Target, the tRNA threonylcarbamoyladenosine biosynthesis protein TsaE from Fibrobacterota: MVTITHSVEETRELGARFASEVKPGDVYALEGDLGAGKTEFVRGFSEALGADAPVKSPSFSIINIYSTSKFPVYHFDFYRLNDPSELSEIGFYEYLSSDGVCLIEWGTMFPDVLPENTRVIRFEDEGGDKRRIEYPQ

Starting nanobody: QVQLQESGGGLVQAGGSLRLSCAASGSDVSDSVLGWYRQAPGKEREFVAAIASSGITKYADSVKGRFTISRDNAKNTVYLQMNSLKPEDTAVYYCAVTRPDYILKVYWGQGTQVTVSS

Structure prediction before any mutation:
């Protein structure tokens, strides 16, 4: 599936649509350059579930955790991660095996740490406010 | 699908250098994350290096400054330049291709042996 979004609000609306369809335990890798819409998608996703905190990129902390009305959202960003062996120190594998949902920005950089059936969403900046977002049906 | 062929392994003295190559066939991998992993006897496979389609590189702490990953998209090939080799670098080295498909799919090579003698 491919969706073209024309604003930050449309990208958030797409994230909200995914939140209505996602199952506990799901893992998504979010791919695309900086500014391609990944964090806005996560914001729409998490706000639709009633997240208890503002959504922001966890590029320095590697993970942010949002409590919601249904299940926790584990928002990772691997951009500044150099060695994936660091992930065990932050409990990454425990989050993967939990009933929360993992959204992992730059997640395909270290694919050996991801579950076999991880779904990939690709974000491409098409200029201005336009983004091209590719995802599984 | 993607088929991967590693080459360039062998026996080398400590302090020496080797260059590994991994040629991909079956699909163009220019949009993929390419990586190198290694497995020593009795140990689990570990990350060595990765290069994104954008050119961003990542290195395990144990090889940073000594190894350099690169890609040549025209040749559908990823390389690992290994300098200042140590006996601890002895392992089977595997290349990996991560396709940006809708479901995560990682393709692995057969592996090439690197042996560093003291």

The site on TsaE includes a hydrophobic patch (Tyr79, Leu81, Trp106, Met109, Phe110) facing the nanobody's CDR2. CDR3 lies across target Thr108, Pro111 and Leu114 and pairs with the backbone of Thr118 and Val120, near Arg122. Numbering is sequential along each chain and follows no antibody scheme.

All structures and outcomes here are computed predictions, with no experimental measurement behind them. Each candidate makes substitutions in the parent, the best nanobody so far, and only an improvement replaces that parent.

## Candidate 1

What does Ile56→His do in CDR2?

Result: Predicted affinity decreases. Histidine rests against target Tyr79 and Trp106, as isoleucine does. In this parent, it may add polarity to the aromatic patch without earning a hydrogen bond in return.

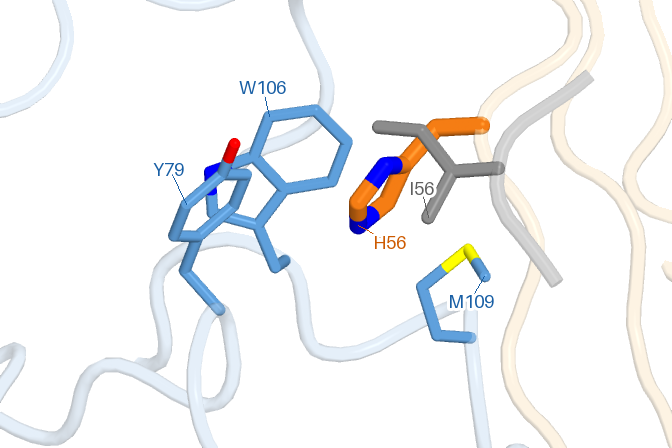
Ile56→His beside target Tyr79, Trp106 and Met109, with the old side chain gray, the new one orange and target residues blue. The close-ups each come from a single predicted structure, whose polar contacts are dashed; the text goes by what most predictions agree on, which may be fewer bonds.

## Candidate 2

How does Lys58→Leu fare in CDR2?

Result: The predicted effect is strongly negative. Lysine hydrogen-bonds to the backbone of target Tyr79 and Leu81 and lies against Leu81, Met109 and Phe110. Leucine cannot make those bonds, but this candidate has no reliably modelled binding arrangement, so the cause is uncertain.

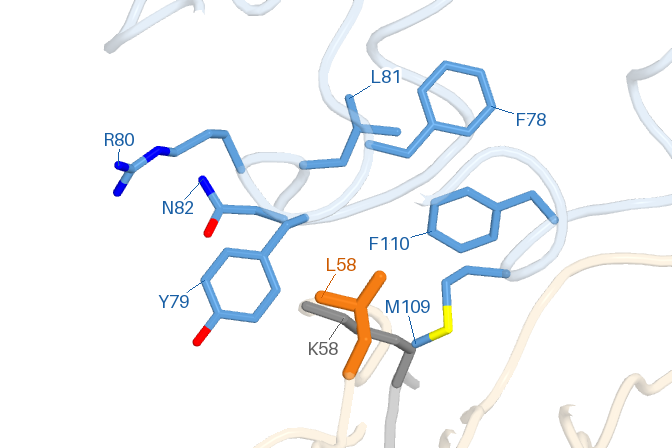
Lys58→Leu near target Tyr79, Leu81, Met109 and Phe110.

## Candidate 3

What follows from Asp31→Glu/Ala52→Leu, in CDR1 and CDR2?

Result: The pair is computed to be unfavorable. Either acid at position 31 only grazes target Arg122. Leu52 keeps alanine's contact with target Met109 and reaches Trp106, which binder Ile56 stops touching. Leucine may crowd its neighbor, though neither substitution is tested alone.

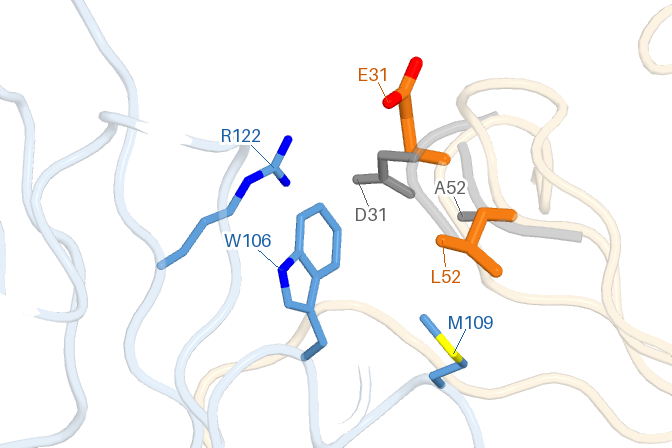
Asp31→Glu/Ala52→Leu with target Trp106, Met109 and Arg122.

## Candidate 4

What is the effect of Tyr59→Asn/Asp101→Phe, in CDR2 and CDR3?

Result: Predicted affinity increases, and both substitutions enter the parent. Asp101 hardly reaches target Val120, whereas Phe101 lies against Arg122, whose flat, charged group suits an aromatic partner. Binder Tyr102 also gains a hydrogen bond to target Glu134. Position 59 stays marginal beside target Asn82 and Asp83, but the two contributions cannot be separated.

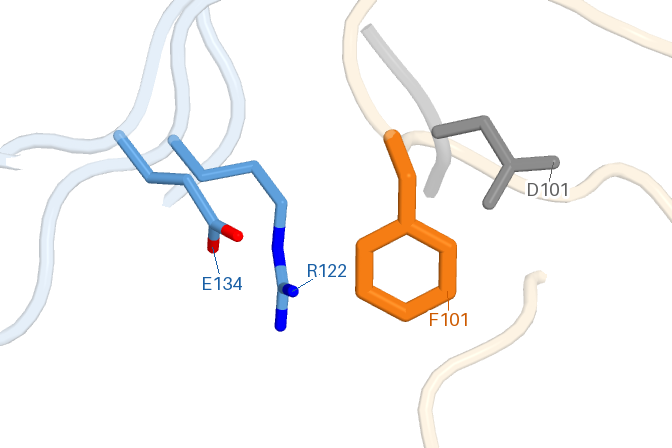
Asp101→Phe with target Arg122 and Glu134.

## Candidate 5

How does CDR3 respond to Ile103→Thr/Leu104→Ile?

Result: The predicted effect is negative. The smaller Thr103 gives up contacts with target Asn117 and Arg119. Ile104 keeps leucine's neighbors but loses the backbone hydrogen bond to target Thr118, and the salt bridge from binder Arg45 to target Asp112 disappears. Any of these losses could matter.

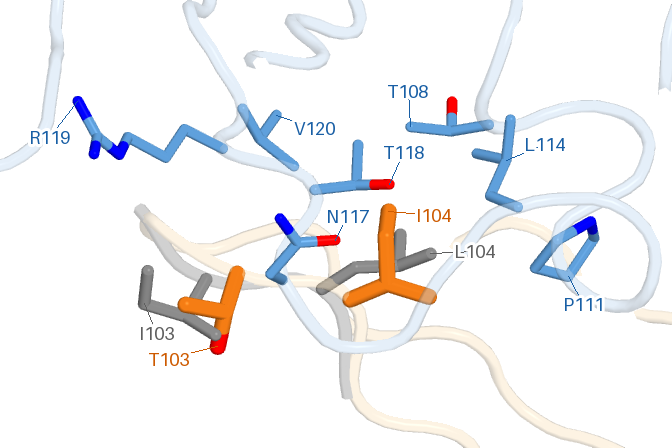
Ile103→Thr/Leu104→Ile near target Leu114, Asn117, Thr118 and Arg119.

## Candidate 6

What happens with Phe101→Tyr/Leu104→Phe?

Result: Predicted affinity decreases sharply. Tyr101 leaves target Arg122 and finds no stable partner. Phe104 occupies leucine's site, but the backbone bonds from binder positions 104 and 102 to target Thr118 and Val120 both vanish. The bulkier side chains may push CDR3 out of alignment.

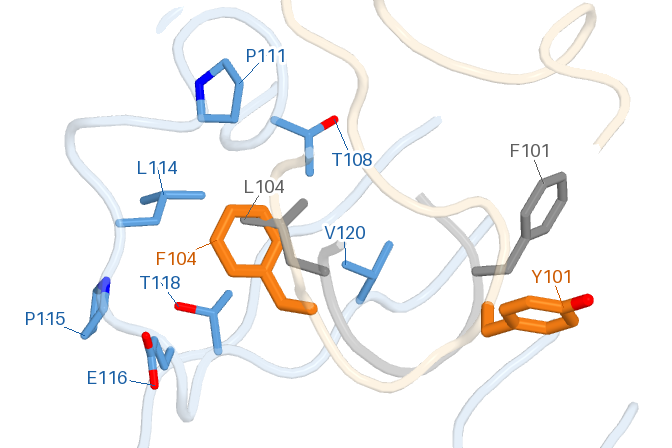
Phe101→Tyr/Leu104→Phe with target Pro111, Leu114, Thr118 and Val120.

## Candidate 7

Does Lys58→Ala help or hurt?

Result: In this parent it is computed to be unfavorable. Alanine retains only the contact with target Phe110. Lysine's hydrogen bonds to the target backbone at Tyr79 and Leu81 are gone, apparently with nothing to replace them.

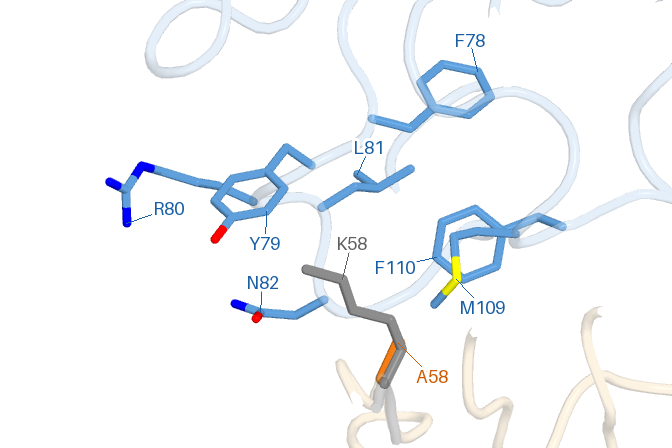
Lys58→Ala near target Tyr79, Leu81 and Phe110.

## Candidate 8

What does Pro100→Val/Tyr102→Leu do in CDR3?

Result: Predicted affinity decreases. Position 100 trades target Glu31 for Thr108 and Val120. Leu102 preserves the backbone pairing with target Val120 but lacks tyrosine's hydroxyl and its bond to Glu134. Binder Phe101 also leaves target Arg122, suggesting a shift in the loop.

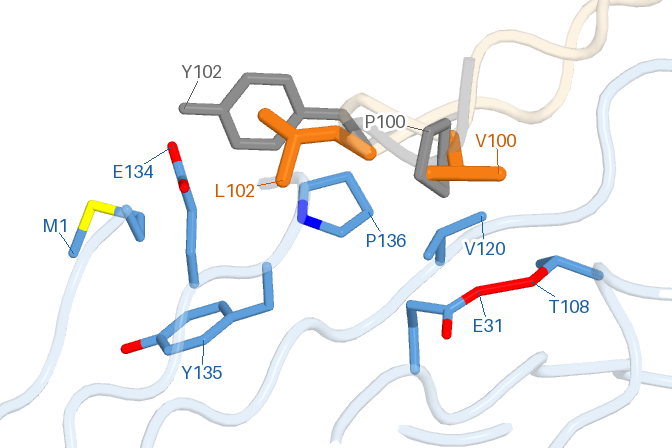
Pro100→Val/Tyr102→Leu with target Glu31, Thr108, Val120 and Glu134.

## Candidate 9

How does Leu104→Met compare with the parent?

Result: The predicted effect is positive, and Met104 is carried forward. Like leucine, it contacts target Thr108, Pro111, Leu114 and Thr118 and keeps the backbone bond to Thr118. No new contact explains the gain; a flexible, unbranched chain may simply fit more comfortably.

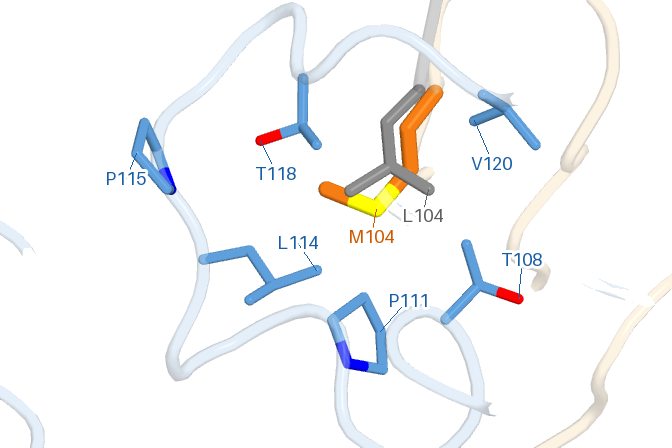
Leu104→Met among target Thr108, Pro111, Leu114 and Thr118.

## Candidate 10

What comes of Val33→Thr/Ile56→His, in CDR1 and CDR2?

Result: The pair is computed to be strongly unfavorable. Thr33 meets target Met109 as valine does, while His56 keeps target Tyr79 but loses Trp106. Both bring polar atoms to a hydrophobic surface, a plausible cost.

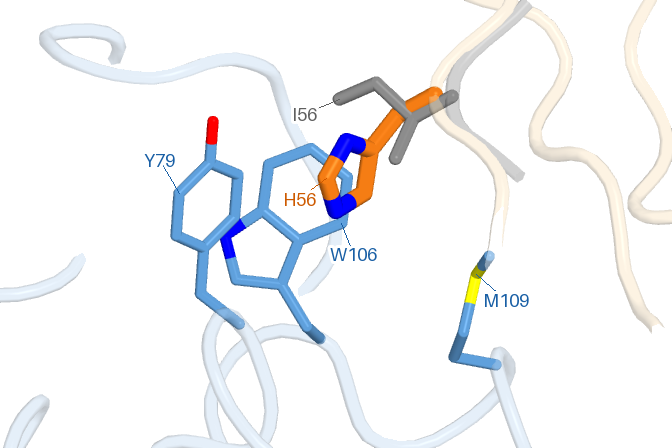
Ile56→His, one of the paired substitutions, with target Tyr79, Trp106 and Met109.

## Candidate 11

What does Ile56→His alone do in the current parent?

Result: Predicted affinity decreases. Histidine again touches target Tyr79 without isoleucine's contact to Trp106. The decline is smaller than in candidate 10, suggesting that binder Thr33 adds a penalty there.

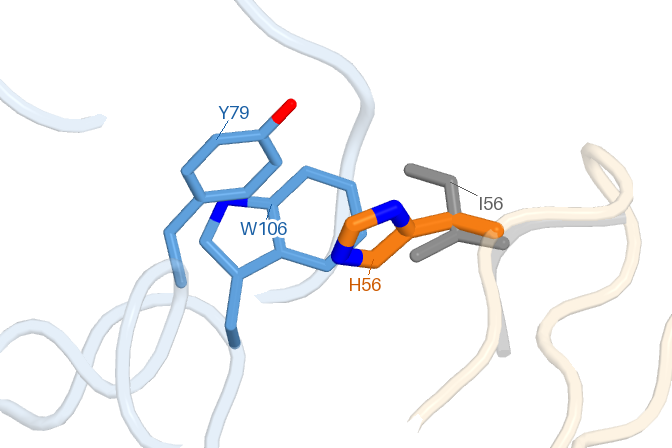
Ile56→His beside target Tyr79 and Trp106.

## Candidate 12

How does Asp31→Ser/Ile56→His fare?

Result: The predicted effect is strongly negative. His56 loses target Trp106, and binder Pro100 and Met104 both lose target Thr108. Asp31 has no consistent partner in the parent, and Ser31 merely brushes target Glu31 and Arg122, offering little in exchange.

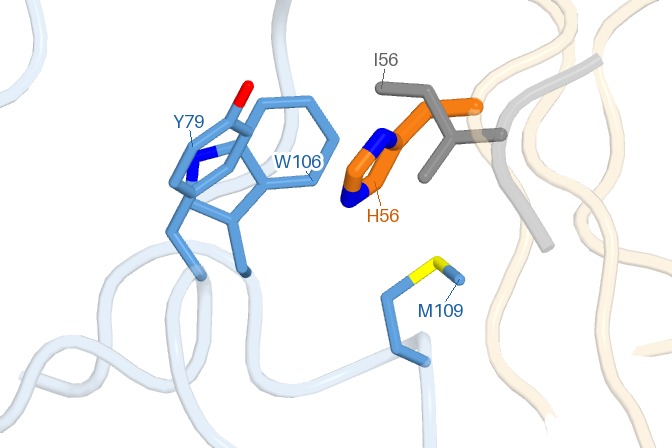
The Ile56→His part of the pair, with target Tyr79, Trp106 and Met109.

## Candidate 13

What is the effect of Ile56→His/Pro100→Gly?

Result: Predicted affinity decreases greatly. His56 retains both target Tyr79 and Trp106. Gly100 swaps proline's contact with target Thr108 for a backbone hydrogen bond to Arg122. Binder Ile103 and Met104 lose target Arg119 and Thr108, respectively, which suggests a loosened CDR3.

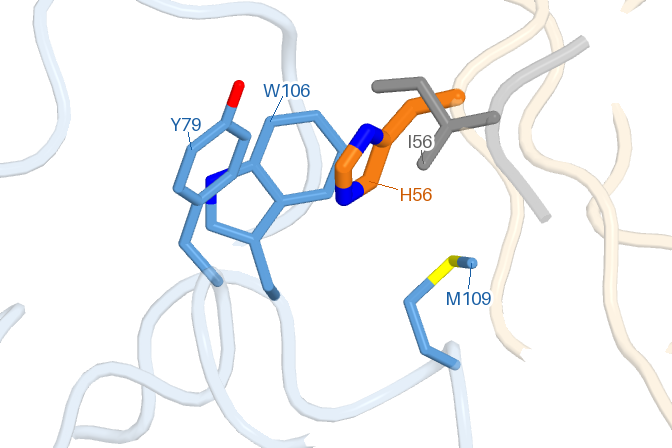
Ile56→His near target Tyr79, Trp106 and Met109.

## Candidate 14

What does Pro100→Gly do by itself?

Result: It is computed to be highly unfavorable. Glycine leaves target Thr108 and only skims Val120 and Arg122, while binder Ile103 again loses target Arg119. Proline's ring probably holds CDR3 in a shape that flexible glycine cannot maintain.

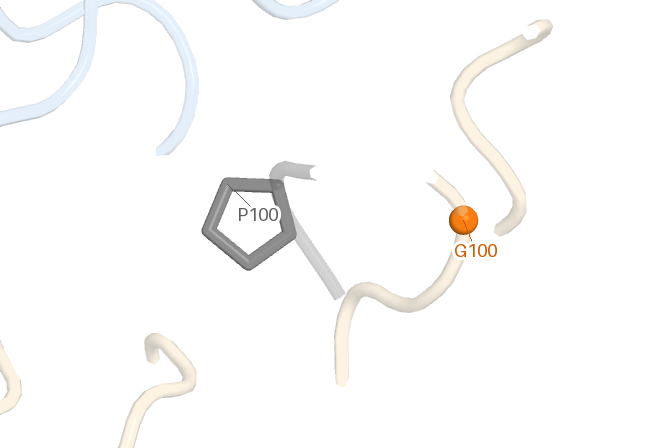
Pro100→Gly, with the parent overlaid on the new pose and no target residue near enough to draw.

## Candidate 15

What happens with Asp31→Ser/Pro100→Gly?

Result: The predicted effect is large and negative. Ser31 scarcely reaches target Glu31, and the CDR3 contacts lost in candidate 14 are lost again. Glycine alone causes a large decline, so serine's share is unclear.

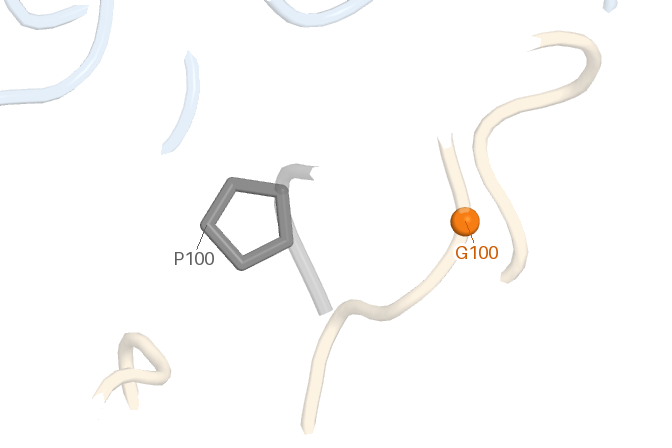
Pro100→Gly from this pair, with the parent superimposed on the new pose and no target residue within drawing range.

## Candidate 16

How does Asp31→Ser fare alone?

Result: Predicted affinity decreases steeply. Direct contacts explain little, since Asp31 has no stable partner and Ser31 only grazes target Glu31 and Arg122. Binder Met104 does lose target Thr108. Aspartate may also supply a longer-range attraction to target Arg122 that neutral serine lacks.

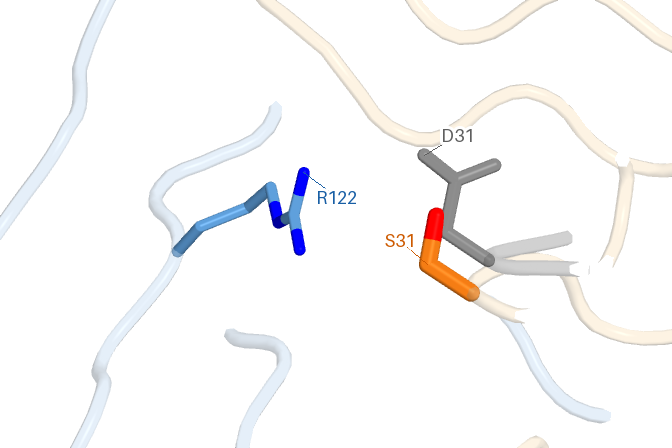
Asp31→Ser near target Arg122.

## Candidate 17

What follows from Ile56→His/Lys58→Ala?

Result: The pair is computed to be favorable and enters the parent. Ala58 touches target Asn82 and Phe110 but gives up lysine's hydrogen bonds. His56 now bonds to the backbone of target Tyr79 while lying against Tyr79, Trp106 and Met109. Binder Asp31 gains a salt bridge to target Arg122, and binder Ala52 reaches target Trp106.

Each substitution is unfavorable alone, although Ala58 is tested singly only in an earlier parent. Removing lysine plausibly frees the target's Tyr79 backbone for histidine, so each substitution covers the other's cost.

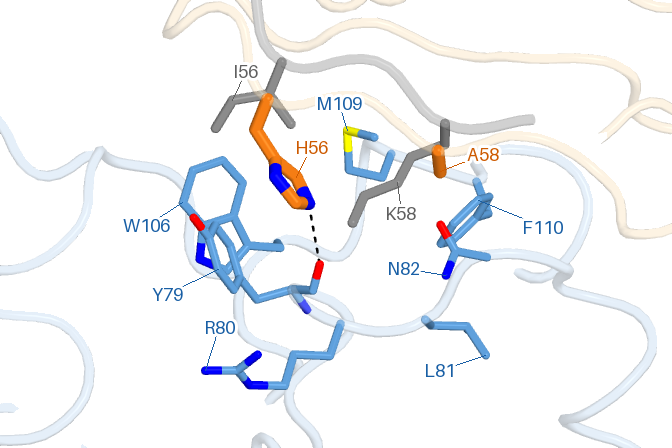
Ile56→His/Lys58→Ala with target Tyr79, Asn82, Trp106, Met109 and Phe110.

## What the target wants

Candidate 17 is the best overall, with predicted affinity far above the start. It carries Ile56→His/Lys58→Ala/Tyr59→Asn/Asp101→Phe/Leu104→Met.

Final nanobody: QVQLQESGGGLVQAGGSLRLSCAASGSDVSDSVLGWYRQAPGKEREFVAAIASSGHTANADSVKGRFTISRDNAKNTVYLQMNSLKPEDTAVYYCAVTRPFYIMKVYWGQGTQVTVSS

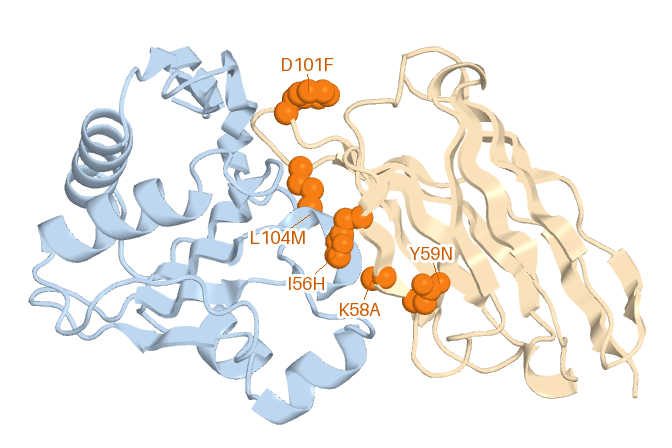
The final complex, with the target pale blue, the nanobody pale orange and side chains that differ from the start as orange spheres.

The predictions favor a CDR3 whose backbone pairs with target Thr118 and Val120. It does best with rigid Pro100, Tyr102, hydrophobic Ile103 and flexible, nonpolar Met104. Phe101 offers an aromatic face to target Arg122, though its benefit is seen only together with Asn59.

At the hydrophobic patch, they favor nonpolar contact plus a hydrogen bond to the target's Tyr79 backbone, supplied by binder Lys58 alongside Ile56 or, better, by His56 alongside Ala58. Elsewhere on the binder, they favor keeping acidic Asp31, nonpolar Val33 and, less certainly, small Ala52.

They disfavor binder Gly100, Ser31 and Leu58, either half of the His56/Ala58 pair alone, and CDR3 changes that break the backbone pairing.